# Mutating a Minibinder Against a Streptomyces Cupin

Our target was a cupin domain-containing protein from Streptomyces.

Target sequence: MNMDSDLQIAGDLMEVPHLLQPEREHPVTVAEFAGLARELAADRDRWAPHVEYDATTRWYHRLRTGPGYEVWLLSWVPGQGSGLHDHGRSSGVLTVLQGELTERTDRGVRVLRPGTQRVYAPGYAHEVVNDSLEPVVSLHVYFPGLTEMPMHEPMHESLQGRCAAPAAISA

Starting minibinder: MTKKEAIEYAERVEQEFKEYFEKLGYTESDGPTFPTRYILEDDDDDDDVTLYVDQTFKAGNAIYEVFIEGKN

The predicted pose of the binder on its target:
């Protein structure tokens, strides 16, 4: 069977049942995806060791890929933001793990802190920025799966079709 | 989405969160936060609908707030 996918732990390690986990039940509802985000947020060991910071652009790391969804970890040094791009048409969950983010939407400005989750219906646009003086870490779940990736906004807006992007020149 | 579809989406998602958090021992807040809210902006018709759903769940000292926004 081509599914000796129990990691090819032949011989001595075949008797380690924890390595033979069945495919896990995966989230399918909006609440379940928010629950996944909350569960991961609460278990610092699952995310904190991955965290890095990048002074030039937002740092990001894909923490998990599952059926119909992806989980991303982002960090934001002060001043970094998502920019002017749409976040795609997938639903999304944003959870702040450390620090606070400022979000701007049709309803105004909101500060997002650990313990609060933001859920976006398909097609909604927003801007998120670290307006504070401390680094921020956030966790994002996007679903349906691979159709839209919010990481596309790290491109500086000065590069969008307007051809006169001062930052792209050498700012 | 239409106004009808937005209301159905809000009701479905509200119920999903209620069921999910109740399994974890949370209770939807009965304070000033109200369990569900949605605001439909109809600039011209049913073509532009803005959806807002706000929920709060509590378990002892733990409080979770969920804000759902969308626009067709």
């Amino acid at each position: 069977m081509n599914m000796d996918s129990d990691l090819q732990i032949a011989g001595d390690l075949m008797e380690v049942p924890h390595l033979l986990q069945p495919e896990r039940e995966h989230p399918v509802t909006v609440a379940e995806f928010a629950g996944l985000a909350r569960e991961l947020a609460a278990d610092r060991d699952r995310w904190a060791p991955h965290v890095e910071y990048d002074a030039t652009t937002r740092w990001y790391h894909r923490l998990r890929t599952g059926p119909g969804y992806e989980v991303w970890l982002l960090s934001w040094v002060p001043g970094q933001g998502s920019g002017l791009h749409d976040h795609g048409r997938s639903s999304g969950v944003l959870t702040v793990l450390q620090g606070e983010l400022t979000e701007r939407t049709d309803r105004g400005v909101r500060v997002l802190r650990p313990g609060t989750q933001r859920v976006y219906a398909p097609g909604y646009a927003h801007e998120v920025v670290n307006d504070s003086l401390e680094p921020v870490v956030s966790l994002h779940v996007y679903f349906p799966g691979l159709t839209e990736m919010p990481m596309h906004e790290p491109m500086h807006e000065s590069l969008q079709g307007r051809c006169a992007a001062p930052a792209a020149i050498s700012a | 989405m239409t106004k009808k579809e937005a209301i159905e989406y809000a009701e479905r998602v509200e119920q999903e969160f209620k069921e999910y958090f109740e399994k974890l021992g949370y209770t939807e807040s009965d304070g000033p936060t109200f369990p569900t809210r949605y605001i439909l902006e109809d600039d011209d018709d049913d073509d532009d609908v803005t959806l807002y759903v706000d929920q709060t769940f509590k378990a002892g000292n733990a409080i979770y707030e969920v804000f759902i926004e969308g626009k067709n």

Every structure here, and the effect of every mutation, was computed rather than measured.

## Trial 1: V13F+E16F+Y64N

Carrying V13F+E16F+Y64N, the modelled complex appeared far less stable than the starting one. On the binder's first helix, Val13 had touched target Val30, while Glu16 lay against target Thr29 and hydrogen-bonded to Val30's backbone. On its third strand, Tyr64 had rested on target Arg38. Phenylalanine cannot make Glu16's hydrogen bond, but with no reliable pose, we couldn't single out a cause. We kept the starting design.

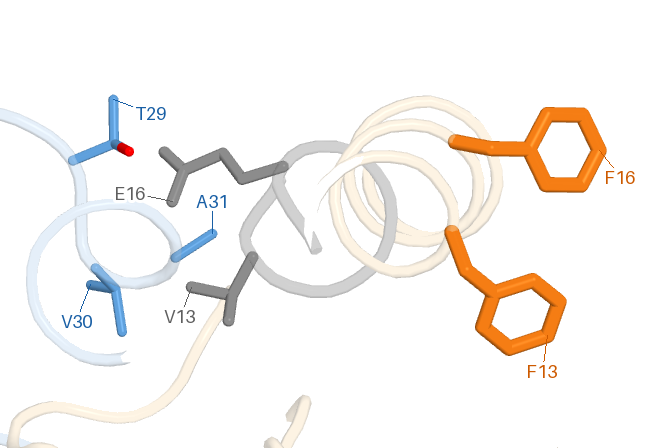
V13F and E16F are overlaid on the earlier pose, with old side chains gray, new ones orange, and target Thr29, Val30 and Ala31 blue. Here and below, any dashes link polar atoms that lie close in one sampled model; the text follows the consensus of the predictions, so the two can differ.

## Trial 2: Y20T+I63K+I68L

The interaction made by the Y20T+I63K+I68L variant gained a great deal of predicted strength over the starting design. Binder Tyr20 had covered target Ala31, Glu32 and Gly35, whereas threonine only grazed the first two. Binder Ile63 had brushed target Gly115, but lysine lay against Thr116 and paired its backbone with Gln117. Binder position 68 moved from target Val119 to Ala121.

Notice that the pose shifted: the binder's third strand apparently slid its backbone pairing by two residues, and its Tyr9 gained a hydrogen bond to target Ser91. That rearrangement may explain the gain, though no single mutation could take the credit. All three were carried forward.

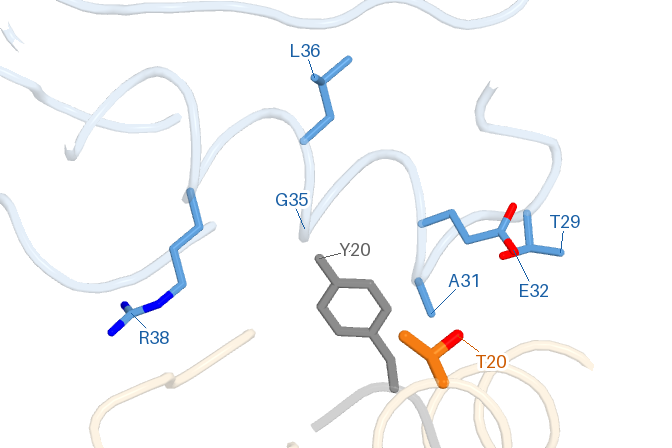
Y20T is shown with target residues including Ala31, Glu32 and Gly35.

## Trial 3: Y52E

In terms of predicted binding, Y52E made the binder far inferior to the best design so far. Tyr52, on the binder's second strand, had leaned against target Arg107. You might expect glutamate to suit an arginine, yet no dependable pose emerged. Perhaps the ring's broad face mattered more than an opposite charge. Tyr52 stayed.

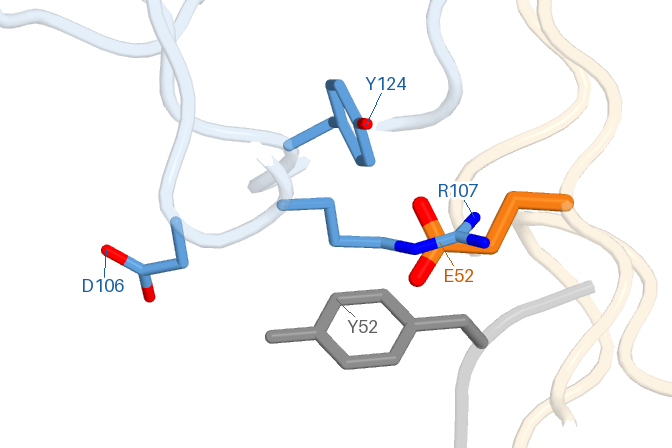
Y52E is overlaid on the earlier pose beside target Asp106, Arg107 and Tyr124.

## Trial 4: F17W+T20M+F67Y

With F17W+T20M+F67Y, the computed complex looked much less stable than that of the best design so far. The binder's helical Phe17 had covered target Ala31 and Ala34, with Thr20 skimming Ala31 and Glu32. Its strand residue Phe67 had met target Arg118 and Tyr124. All three side chains grew, so crowding was plausible, but the pose was too uncertain to tell. None was kept.

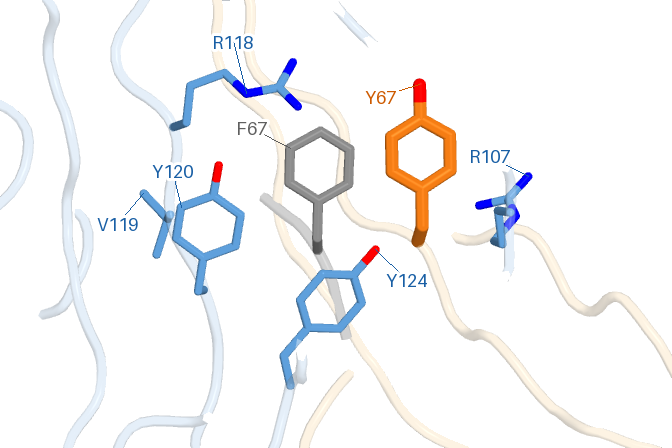
F67Y is overlaid on the earlier pose near target Arg118, Tyr120 and Tyr124.

## Trial 5: A62M

The A62M interaction lost considerable predicted strength against the best design so far. Ala62, on the binder's third strand, had nestled against target Arg38. Methionine found no consistent partner, and the binder shifted, suggesting that this spot had room only for something small. We retained alanine.

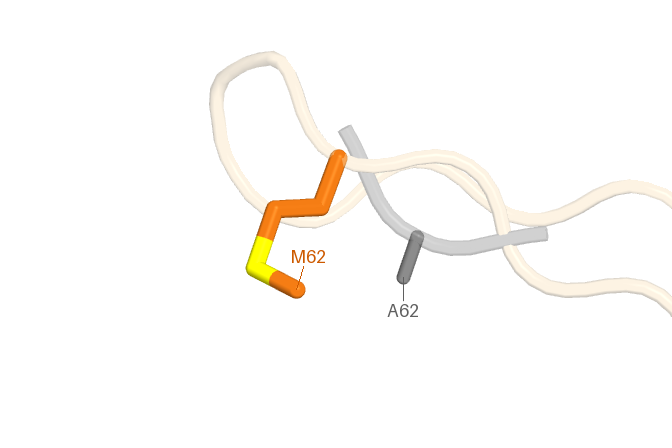
A62M is shown with the old binder overlaid on the new pose and no target residue near enough to draw.

## Trial 6: Y9F

Y9F was predicted to make the binder far inferior to the best design so far. The binder's helical Tyr9 had touched target Ala121 and Pro122 and hydrogen-bonded to Ser91. Phenylalanine lacks only the hydroxyl, yet the binder could no longer be placed reliably. That hydrogen bond probably helped anchor the helix, and Tyr9 remained.

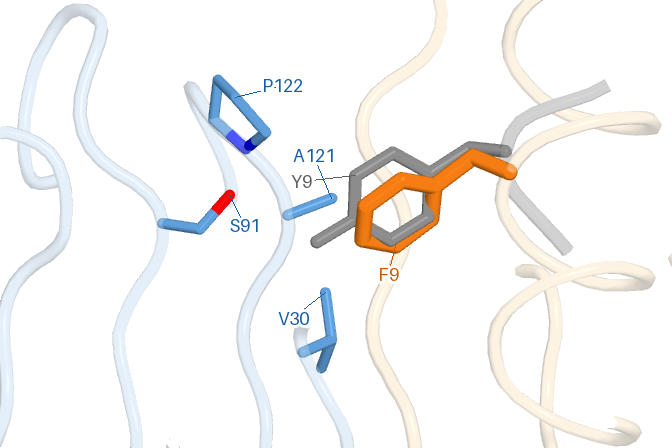
Y9F is shown with target Val30, Ser91, Ala121 and Pro122.

## Trial 7: N61Y

Carrying N61Y, the modelled complex appeared far less stable than with the best design so far. Asn61, in a binder loop, had hydrogen-bonded through its backbone to target Arg38. Tyrosine has the same backbone, so that contact alone didn't explain why the pose became uncertain. Asparagine may have better suited the loop's shape, and it stayed.

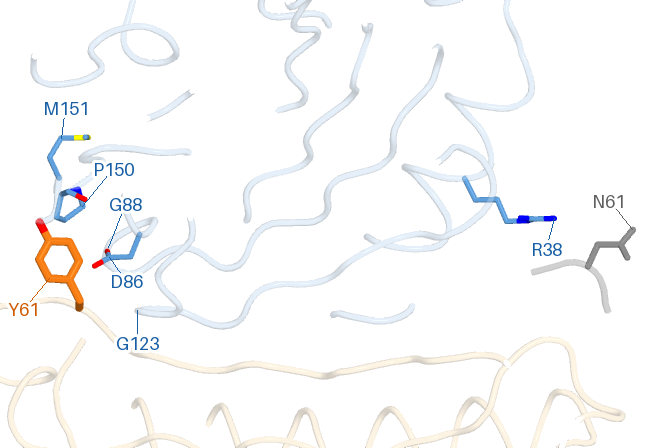
N61Y is overlaid on the earlier pose, with target Arg38 among the residues drawn.

## Trial 8: E65V

The E65V interaction was predicted to be much weaker than that of the best design so far. On the binder's third strand, Glu65 had touched target Thr116, formed a salt bridge with Arg118, and paired with the backbone of Gln117 and Val119. Valine usually suits strands, but gave no convincing pose here, probably because it lacked the negative charge. We kept glutamate.

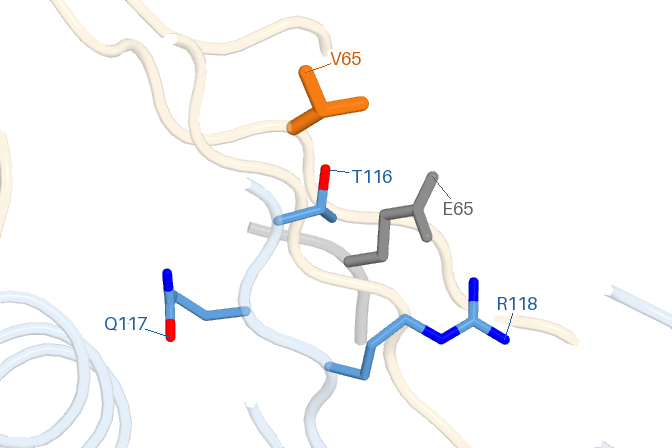
E65V is overlaid on the earlier pose beside target Thr116, Gln117 and Arg118.

## Trial 9: N61I+Y64R+F67I

For expected binding, N61I+Y64R+F67I left the binder far behind the best design so far. Binder Asn61 had bonded to target Arg38, Tyr64 had contacted target Ala34 and Gln117, and Phe67 had met target Arg118 and Tyr124. The new arginine might have been repelled by Arg38, but without a trustworthy pose or separate variants, that remained a guess. All three were dropped.

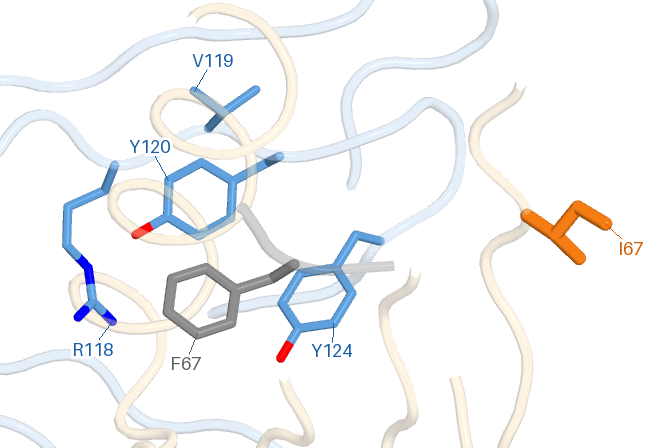
F67I is overlaid on the earlier pose near target Arg118, Val119, Tyr120 and Tyr124.

## Trial 10: F17V

With F17V, the predicted complex seemed far less stable than that of the best design so far. Binder Phe17 had covered Ala31 and Ala34 on the target's helix, and valine left the pose unresolved. Alanines offer a low, hydrophobic surface that valine may have been too short to reach; valine also favors helices less. Phe17 stayed.

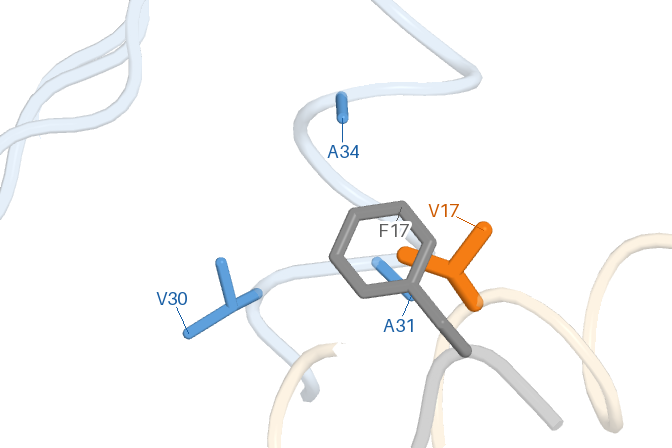
F17V is shown with target Val30, Ala31 and Ala34.

## Trial 11: Y64G+L68F+E69M

The Y64G+L68F+E69M interaction lost much computed strength against the best design so far. Along the binder's third strand, Tyr64 had met target Ala34 and Gln117, Leu68 target Ala121, and Glu69 target Tyr124. Methionine removed a negative charge near target Asp106, but glycine may have loosened the strand, or phenylalanine crowded it. No clear pose emerged, and we discarded the set.

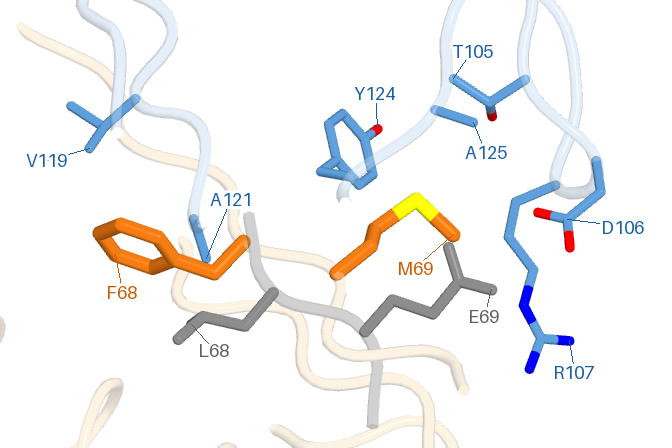
L68F and E69M are shown with target residues including Asp106, Ala121 and Tyr124.

## Trial 12: I39Q+Y64T+E69M

In predicted binding, I39Q+Y64T+E69M made the binder far inferior to the best design so far. Ile39, on the binder's first strand, had only grazed target Arg107. Again, binder Tyr64 lost its ring beside target Ala34, and Glu69 its charge beside target Asp106. The pose was unreliable, and none was kept. Every variant replacing Tyr64 had fared poorly, hinting that the ring mattered, although it was never changed alone.

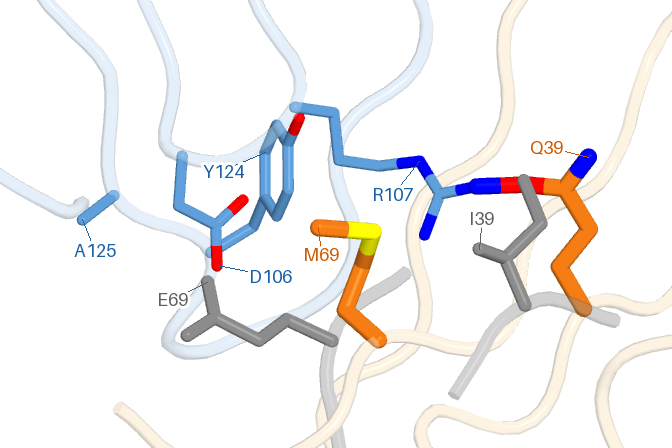
I39Q and E69M are shown with target Asp106, Arg107, Tyr124 and Ala125.

## Trial 13: F67L

Carrying F67L, the modelled complex appeared more stable than that of the best design so far. Binder Leu67 preserved phenylalanine's contacts with target Arg118 and Tyr124 and its backbone pairing with Val119. It also reached target Tyr120 and added a backbone hydrogen bond to Ala121. The smaller side chain presumably let the strands fit together better.

Elsewhere, binder Met1 met target Pro122, and Glu65 gained a salt bridge to target Arg110, though binder Lys63 also came near that positive charge. F67L was carried forward.

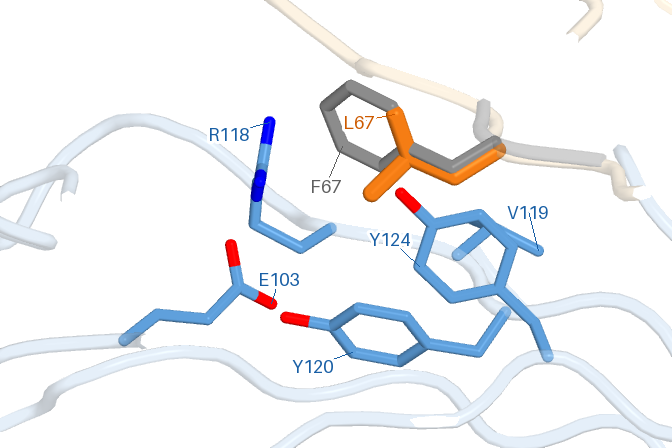
F67L is shown with target residues including Arg118, Tyr120 and Tyr124.

## Trial 14: T20Y

The T20Y interaction gained substantial predicted strength over the best design so far. Where threonine had hardly reached the target's helix, the binder's restored tyrosine covered target Ala31, Glu32 and Gly35. Binder Lys23 gained a salt bridge with Glu32, while binder Glu65 lost its packing against target Arg118 but kept their salt bridge. The ring likely filled space above the small alanine and glycine, suggesting that trial 2 had improved despite Y20T. We kept tyrosine.

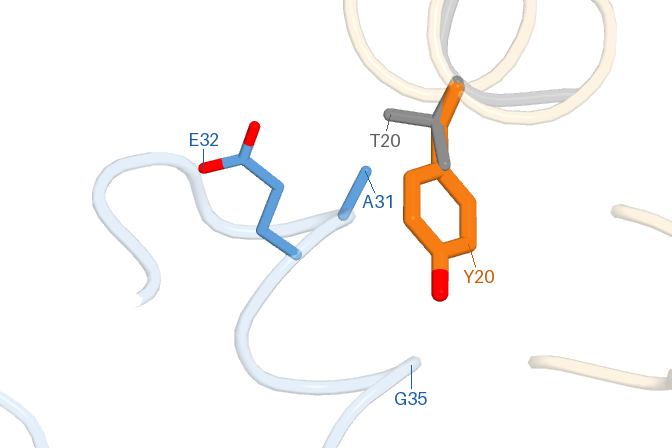
T20Y is shown with target Ala31, Glu32 and Gly35.

## Trial 15: Y9F

In this new background, Y9F was predicted to leave the binder far inferior to the best design so far. The ring still touched target Ala121 and Pro122, but the hydrogen bond to Ser91 vanished. Binder Glu16 also lost its bond to target Ala31's backbone, Lys23 its bridge to target Glu32, and Lys63 its contact with target Thr116. The hydroxyl seemed to position the wider interface, and Tyr9 stayed.

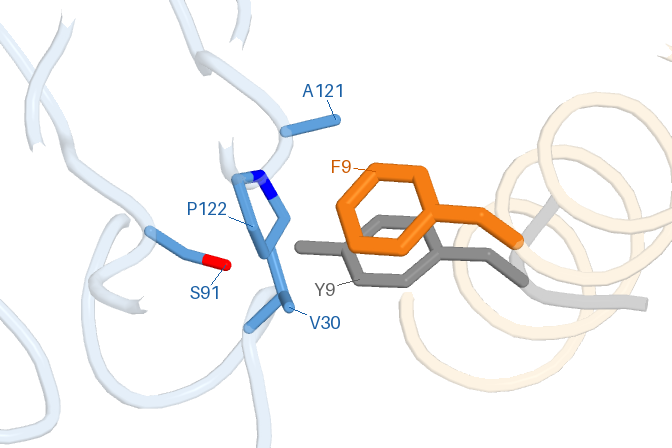
Y9F is shown beside target Val30, Ser91, Ala121 and Pro122.

## What the predictions favored

The overall best design carried I63K+F67L+I68L and was predicted to bind far better than the start, with a confidently modelled interface.

Final sequence: MTKKEAIEYAERVEQEFKEYFEKLGYTESDGPTFPTRYILEDDDDDDDVTLYVDQTFKAGNAKYEVLLEGKN

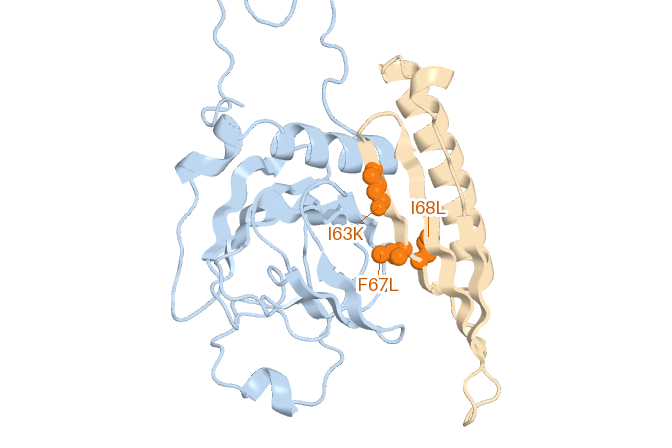
The final complex shows the target in pale blue, the binder in pale orange, and side chains differing from the start as orange spheres.

So what did this target want? The predictions favored a binder strand pairing with the backbone of target Gln117, Val119 and Ala121. That strand did best with a small alanine at 62, an acidic residue at 65 facing target Arg110 and Arg118, and leucine at 67. Binder Lys63, Tyr64 and Leu68 belonged to this arrangement, but were tested only in combinations.

On the binder's helix, the predictions favored aromatic rings at 17 and 20 over the target's small helical residues, and tyrosine at 9, with its hydroxyl reaching target Ser91. Elsewhere in the binder, they preferred Asn61 in the loop and Tyr52 against target Arg107. They argued against removing Tyr9's hydroxyl, shrinking those helical rings, enlarging Ala62, replacing Glu65's charge with a hydrophobic group, or trading Tyr52's ring for an acid.